Side-chain swaps in a nanobody against a J domain-containing protein

The target is a J domain-containing protein, and the sequence used here may be one domain of it: MHAKPPITMITDDSAYEILQVDKTASSEEILEKYEQLKSAYKKVRADTEDLRTKLAYQLKQIELDDAYLYLKKYQKL

The starting design is a nanobody of 121 residues: QVQLQESGGGLVQAGGSLRLSCTTSGFTYRYSLSSWFRQAPGEEREFVGAILSTSNTSDYADSVKGRFTISRDNAKNTFYLQMNSLKTEDTAVYYCARGFVRGADSDFDVWGQGTQVTVSS

The predicted pose of the binder on its target:
């Protein structure tokens, strides 16, 4: 019996959380949300003059991309 | 819990060099930002620079760009601030920090206790 584990990598549960979609979402809904978030993060990076915010949203984009690829791999196999 | 410990601060003459270390303990998340900040007495805390945990992407405040470099050694759970061509205006308490991302809404930072760097003329 493990205590609530820290999130060290992307999992089924965290992938849906990162993409902000319900676990029952269709692949079309997942793609649409992915593109929506990707565009929003890109806009934050473009609009801010704060270096830390730029780096943080680059990191958020990497996390988002990995979450989407995770769902594509395990939902398409 | 994530904990951070700085080391390497001290007194150095202008034009000199100093390397700070920040050792991380506890669990970590792959999608994190390893950062340095500094604060002189009576001033606001200033971002110095950061490096992403997922790549060698880094960037720096204009006041230190070209003089300061952040690097990491994942085997030692440590990241560094190499400070070259130091100026008296670099005198401050330096803090390391880790920022973690967890999707769109969950960002937080963990801070070290700070290490004093004093640059004498």
């Amino acid at each position: 019996m493990h205590a609530k584990p820290p999130i060290t990598m992307i999992t089924d549960d965290s992938a849906y959380e990162i993409l902000q979609v319900d676990k029952t979402a269709s692949s079309e809904e997942i793609l649409e949300k992915y593109e929506q978030l990707k565009s929003a993060y890109k806009k934050v990076r473009a609009d801010t003059e704060d270096l830390r915010t730029k780096l943080a949203y680059q990191l958020k984009q990497i996390e988002l991309d990995d979450a989407y690829l995770y769902l594509k791999k395990y939902q398409k196999l | 819990q994530v904990q951070l410990q700085e080391s390497g601060g001290g007194l150095v003459q202008a034009g000199g060099s100093l390397r700070l270390s920040c050792t991380t303990s506890g669990f970590t998340y792959r999608y994190s930002l390893s950062s340095w900040f500094r604060q002189a007495p009576g001033e606001e805390r200033e971002f110095v620079g950061a490096i992403l945990s997922t790549s060698n992407t880094s960037d720096y405040a204009d006041s230190v760009k070209g003089r300061f470099t952040i690097s990491r050694d994942n085997a030692k759970n440590t990241f560094y601030l190499q400070m070259n061509s130091l100026k008296t205006e670099d005198t401050a308490v330096y803090y390391c920090a880790r920022g973690f991302v967890r999707g769109a809404d969950s960002d937080f930072d963990v801070w070290g206790q700070g290490t004093q760097v004093t640059v004498s003329s």

All structures and binding effects below are computed, and would need experiments to confirm them. Numbering runs sequentially along each chain, without an antibody scheme. Target residues are always labelled as such, and all others belong to the binder.

The starting design lies mainly against a helical stretch of the target. In CDR1, Tyr31 rests on target Ile10, Leu59, Ile62, Glu63 and Asp66, Tyr29 hydrogen-bonds to target Glu63, and Leu33 meets target Leu55. Leu52 and Asp59 of CDR2, with framework Phe37 and Phe47, cover target Leu51, Arg52, Leu55, Gln58 and Leu59. In CDR3, Val101 leans on target Lys60 and Asp109 pairs with target Arg52. Phe27 and Arg102 reach a loop at target Pro6 and Ile7.

Each mutant is made from the best design so far, called the incumbent, and compared with it.

1. A104P replaces a CDR3 alanine that has no lasting contact with the target. It would seem that the swap leaves predicted affinity higher, and this mutant becomes the incumbent. Pro104 nestles against target Gln20, Leu37 and Tyr41, and its backbone hydrogen-bonds to target Lys60. Elsewhere, Thr54 comes to rest on target Ile62. The proline ring probably supplies nonpolar surface to this patch while restricting the loop's motion, which would lower the cost of ordering it on binding.

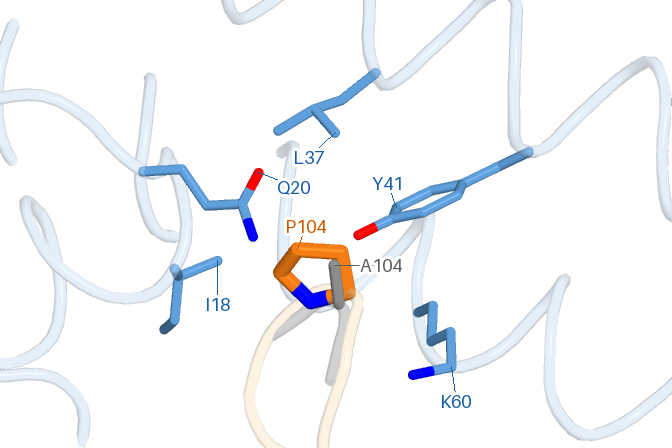
A104P is shown with target Gln20, Leu37, Tyr41 and Lys60, the old side chain in gray, the new in orange and target residues in blue. Dashes in these pictures mark polar contacts in a single prediction; the text follows the consensus of the predictions, so the two can differ.

2. G26D puts an acid in place of a CDR1 glycine that only grazes target Pro5. The mutant is predicted to bind about as tightly as the incumbent, which stays. Asp26 finds no steady partner. Arg30 and Tyr31 gain contact with target Ile7, and Arg102 with target Lys4, while Tyr29 loses its hydrogen bond to target Glu63. Position 26 probably lies too near the rim to matter much.

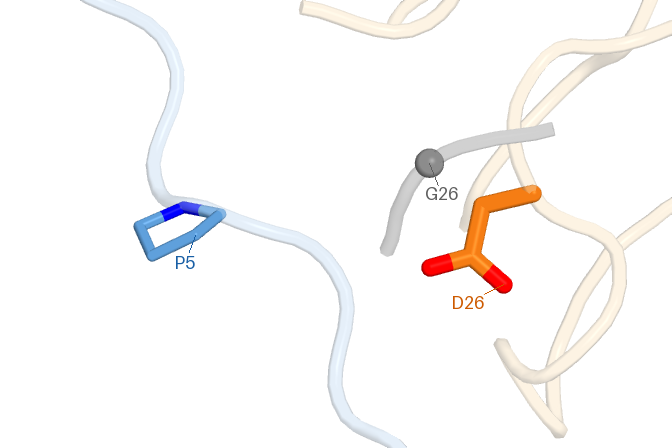
G26D is shown beside target Pro5.

3. L52W and T54M enlarge two CDR2 residues: Leu52 lies on target Leu55, Gln58 and Leu59, and Thr54 on target Ile62. Judged against the incumbent, the pair confers greatly diminished predicted binding and is dropped. Trp52 trades target Leu55 for target Ile62, Met54 has no stable contact, and a salt bridge from Arg30 to target Asp66 disappears. Tryptophan may be too bulky for the leucine's seat, though either swap could be responsible.

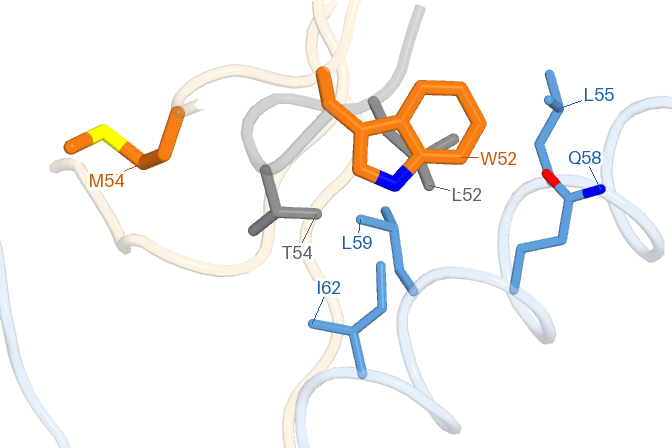
L52W and T54M are shown with target Leu55, Gln58, Leu59 and Ile62.

4. Y31T shortens the CDR1 tyrosine that spans target Ile10, Leu59, Ile62 and Glu63 and hydrogen-bonds to target Asp66. Computed binding deteriorates sharply versus the incumbent, so Tyr31 stays. The mutant cannot be placed reliably on the target, leaving its contacts unknown. Threonine has a hydroxyl too, but presumably lacks both the ring to cover the nonpolar patch and the length to reach the acid.

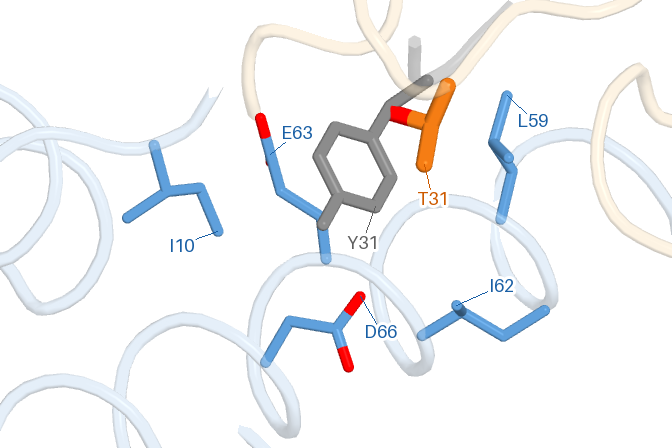
Y31T is laid onto the earlier design's pose, beside target Ile10, Leu59, Ile62, Glu63 and Asp66.

5. G26Y and R102A change the glycine near target Pro5 and a CDR3 arginine that, in the incumbent, forms a salt bridge with target Glu17. Relative to the incumbent, the pair is predicted to disfavor complex formation, and it is set aside. Tyr26 engages nothing steadily, and Ala102 merely brushes target Lys60. Arg30, Thr54 and Gly103 lose contacts with target Asp66, Ile62 and Lys60, respectively. Alanine may be too short to hold this part of CDR3 against the target, although a cost from Tyr26 cannot be excluded.

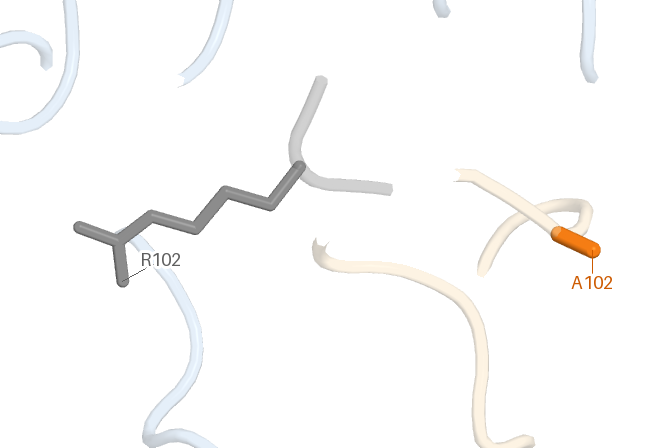
R102A is shown with the old binder laid onto the new pose and no target residue near enough to draw.

6. L33K and D109Y replace the CDR1 leucine on target Leu55 and the CDR3 aspartate paired with target Arg52. With these swaps, the binder's modelled hold loosens greatly, and neither is kept. Lys33 hydrogen-bonds to the backbone of target Arg52, which Tyr109 hardly reaches, and the Ser106 backbone gains a bond to target Lys60. These bonds probably cannot repay a lost salt bridge and a charge placed in nonpolar surroundings.

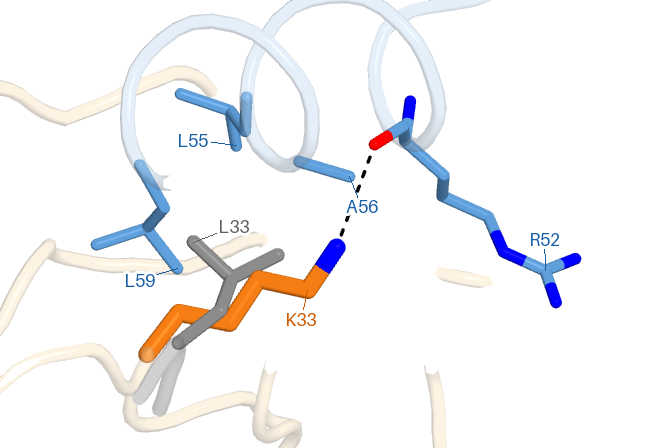
L33K is shown with target Arg52, Leu55, Ala56 and Leu59.

7. Y29S and S32M both lie in CDR1, where Tyr29 rests on target Thr8 and hydrogen-bonds to target Glu63, and Ser32 skims target Leu59. It would seem that the pair leaves predicted affinity about where it was, so the incumbent stands. Ser29 only grazes target Thr8, Met32 still only skims target Leu59, and Leu33 picks up target Ala56. The contacts of Tyr29 appear dispensable, unless the methionine offsets their loss.

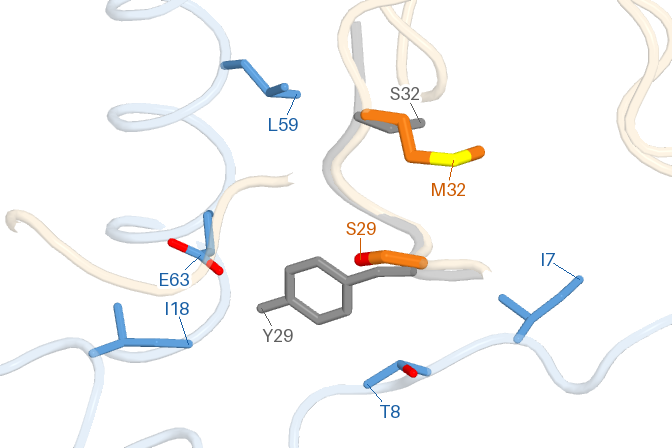
Y29S and S32M are shown with target Thr8, Leu59 and Glu63.

8. T54V and S106R alter the CDR2 threonine on target Ile62 and a CDR3 serine in faint contact with target Lys60. This mutant is predicted to bind more tightly than the incumbent and takes its place. Val54 stays on target Ile62, and Arg106 forms a salt bridge with target Glu17. Leu33 adds contact with target Ala56, and Arg102 with target Ile18. Valine has threonine's shape without the hydroxyl, which should suit an isoleucine neighbor, while arginine brings reach and a complementary charge. Either or both may account for the gain.

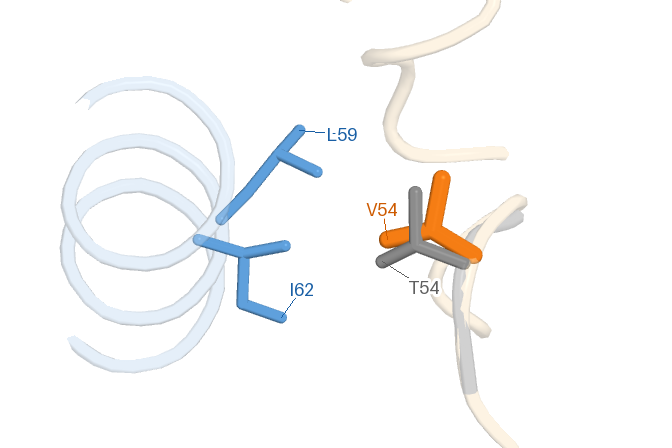
T54V is shown with target Leu59 and Ile62.

9. Y31N and L33F exchange the tyrosine lying across target Ile10, Leu59, Ile62, Glu63 and Asp66, and the leucine on target Leu55 and Ala56. Judged against the incumbent, they confer much weaker computed binding and are discarded. No dependable arrangement of the complex emerges. Removing the tyrosine ring could be explanation enough, as mutant 4 suggests, so little can be learned about Phe33.

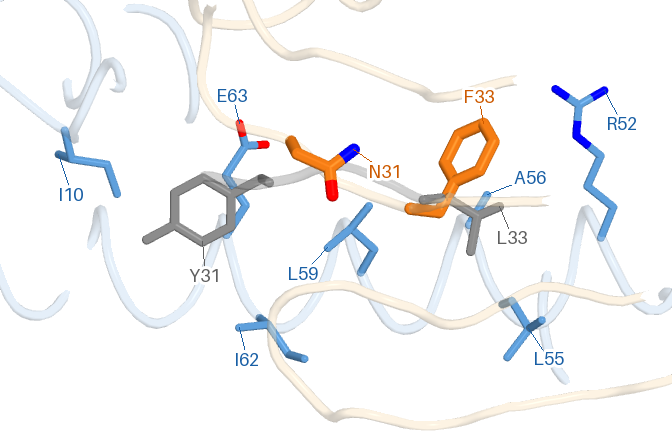
Y31N and L33F are laid onto the earlier design's pose, near target Ile10, Leu55, Ala56, Leu59 and Ile62.

10. G99L and R102L put two leucines into CDR3. Gly99 has no steady contact, while Arg102 lies against target Glu17 and Ile18 and pairs with that glutamate's charge. Predicted binding improves over the incumbent, and both swaps are carried forward. Leu99 lightly touches target Arg52, Ala56 and Leu59, and Leu102 keeps the arginine's packing without its salt bridge. Asp105 gains a hydrogen bond to target Gln20, while Asp59 leaves target Leu51. With Arg106 already paired to target Glu17, nonpolar bulk may be all that position 102 needs, but the two leucines' contributions cannot be separated.

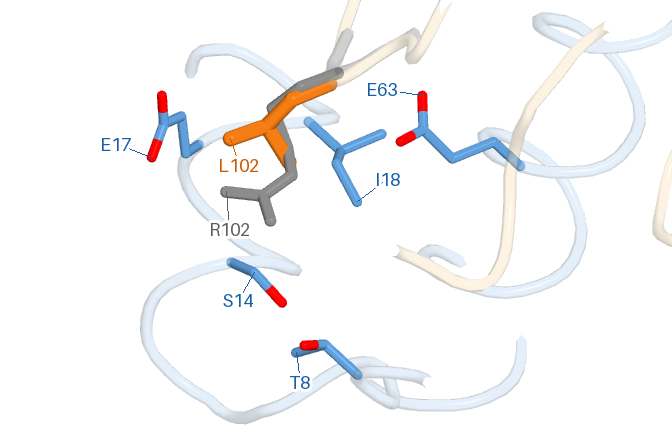
R102L is shown with target Thr8, Ser14, Glu17, Ile18 and Glu63.

11. T57V and G103E change a CDR2 threonine at the fringe of target Leu55 and Gln58, and a CDR3 glycine whose backbone hydrogen-bonds to target Lys60 and Glu63. Relative to the incumbent, the pair is expected to disfavor complex formation, and it is not kept. Val57 remains marginal, Glu103 has no steady partner, and the binder shifts. Among the rearranged contacts, Leu33 gains target Leu59, but Leu102 leaves target Glu17 and Ile18. Glycine may permit a close backbone approach that a side chain obstructs.

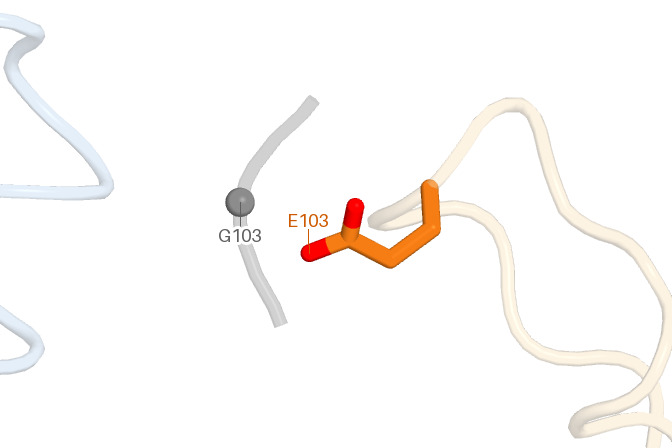
G103E is shown with the old binder laid onto the new pose, where no target residue is close enough to draw.

12. S55V and G103E replace a CDR2 serine that grazes target Ile62 and the same glycine, bonded to target Lys60 and Glu63. With this pair, the modelled hold on the target loosens greatly, and the incumbent remains. Val55 settles on target Ile62, but Glu103 gives up the backbone bonds and sits near the like charge of target Glu17. Leu102 again loses its packing, and Tyr29 its hydrogen bond. Repulsion may add to the disturbance of the loop, though Val55 could share the blame.

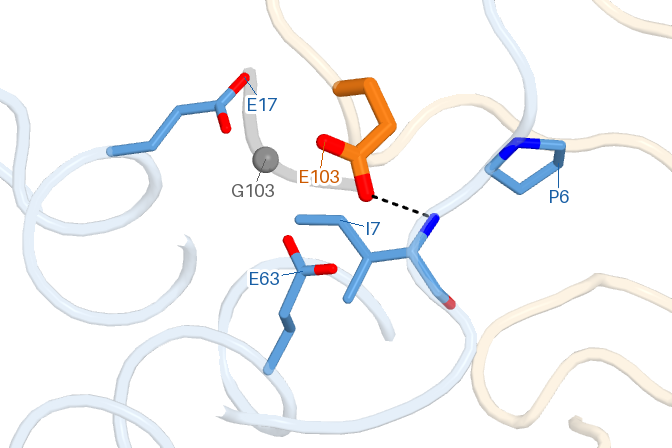
G103E is shown near target Pro6, Ile7, Glu17 and Glu63, with the old binder laid onto the new pose.

13. L52F and G103M swap the leucine on target Leu55, Gln58 and Leu59 and the glycine bonded to target Lys60 and Glu63. It would seem that they leave predicted affinity far lower, and both are dropped. Phe52 keeps the leucine's partners and adds target Ile62. Met103 rests on target Glu17 without the backbone bonds, Leu102 loses that glutamate, and Pro104 leaves target Leu37 and Tyr41. Even an uncharged side chain at position 103 appears to unseat CDR3, although Phe52 may also carry a cost.

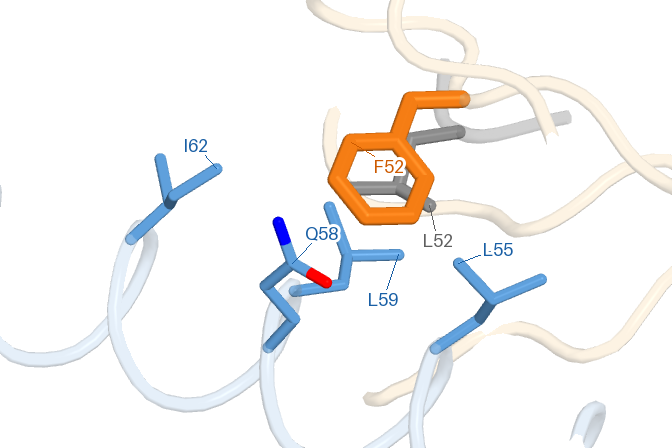
L52F is shown with target Leu55, Gln58, Leu59 and Ile62.

14. L52F and P104A change that same leucine and the proline seated on target Gln20, Leu37 and Tyr41. The mutant is computed to bind far less tightly than the incumbent, which stays. Phe52 again adds target Ile62. Ala104 touches target Tyr41 and makes backbone hydrogen bonds to it and to target Lys60, but misses target Gln20 and Leu37. Leu102 and Asp105 lose their contacts too. This fits the idea that proline organizes its neighbors, though the effect of Phe52 is again not isolated.

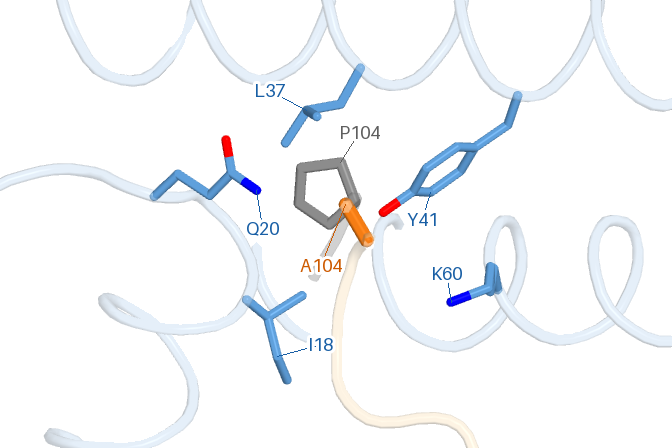
P104A is shown with target Ile18, Gln20, Leu37, Tyr41 and Lys60.

15. Y31I puts a branched hydrocarbon where tyrosine meets target Ile10, Leu59, Ile62, Glu63 and Asp66. Judged against the incumbent, the swap confers greatly diminished predicted binding and is rejected. Ile31 reaches only target Leu59 and Glu63, and the hydrogen bond to target Asp66 is gone. Being nonpolar is apparently not enough here: the tyrosine's length, flat ring or hydroxyl probably matters as well.

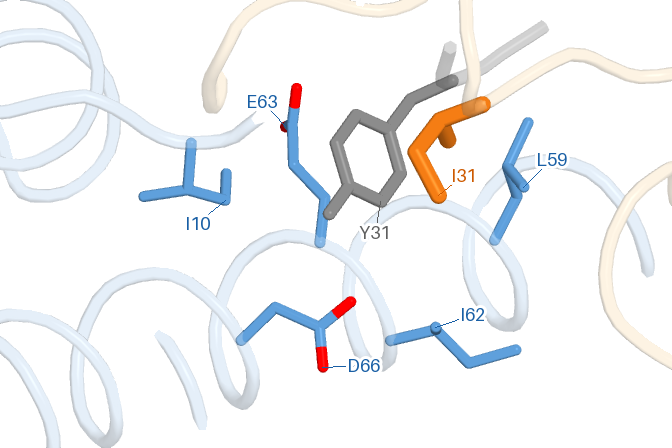
Y31I is shown with target Ile10, Leu59, Ile62, Glu63 and Asp66.

16. S32P and D109E alter the serine that skims target Leu59 and the aspartate paired with target Arg52. Modelled binding deteriorates steeply versus the incumbent, and neither swap is retained. The binder's placement is too uncertain for contacts to explain why. Proline could distort the backbone next to Tyr31, or the longer acid could misalign the salt bridge despite keeping its charge.

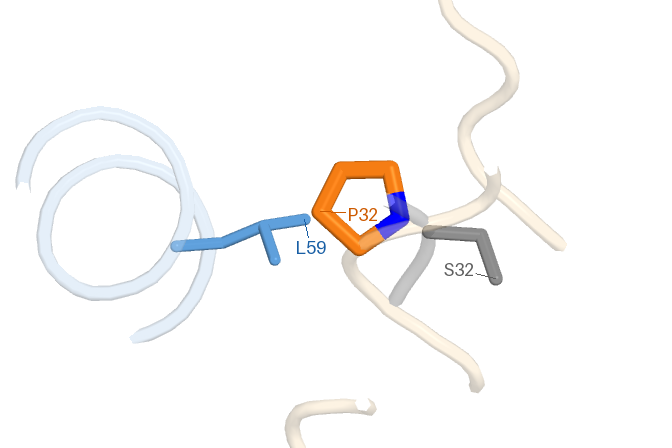
S32P is laid onto the earlier design's pose, beside target Leu59.

17. Y29F and S32E change the tyrosine that meets target Thr8 and Glu63 and the serine near target Leu59. Relative to the incumbent, the pair is predicted to disfavor complex formation, and it is set aside. Phe29 lies on target Pro6 and Thr8 without the hydrogen bond, and Glu32 scarcely touches target Leu59. Mutants 2 and 7 lose that bond at no evident cost, so suspicion falls on Glu32, a charge beside a nonpolar surface.

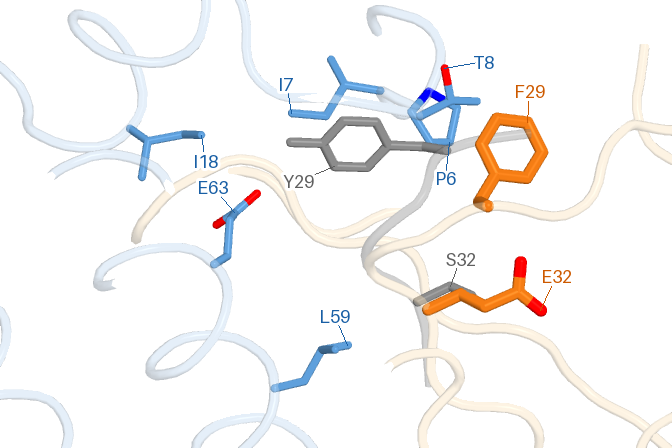
Y29F and S32E are shown with target Pro6, Thr8, Leu59 and Glu63.

The best design of the series is mutant 10, which carries T54V, G99L, R102L, A104P and S106R. Its interface is modelled with confidence, and it is predicted to bind far better than the starting design.

Its sequence is: QVQLQESGGGLVQAGGSLRLSCTTSGFTYRYSLSSWFRQAPGEEREFVGAILSVSNTSDYADSVKGRFTISRDNAKNTFYLQMNSLKTEDTAVYYCARLFVLGPDRDFDVWGQGTQVTVSS

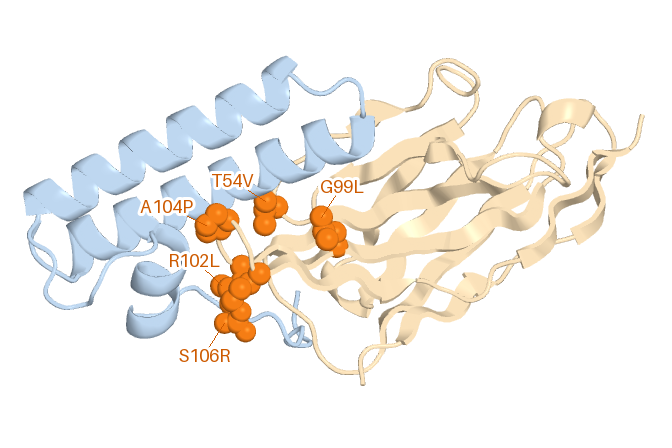
The final complex is shown with the target in pale blue, the binder in pale orange and the side chains that differ from the start as orange spheres.

Against this target, the predictions favor a binder that covers the nonpolar helical face with closely fitting side chains. Tyrosine at position 31 has the clearest support, since both swaps made there alone are very costly. Around it, the favored design has Leu33 and Leu52 on target Leu55 and Val54 on target Ile62, while Ser35, Phe37, Phe47 and Asp109 surround target Arg52.

In CDR3, the predictions favor proline at 104 against target Gln20, Leu37 and Tyr41, and glycine at 103 for its backbone bonds. With less certainty, because the swaps come in pairs, they favor leucines at 99 and 102 and arginine at 106 facing target Glu17. Positions 26 and 29 appear more tolerant. The predictions argue against smaller residues at 31 and, on paired evidence, against aromatic rings at 52, bulky side chains at 103, alanine at 102, lysine at 33, proline or glutamate at 32, and replacing Asp109.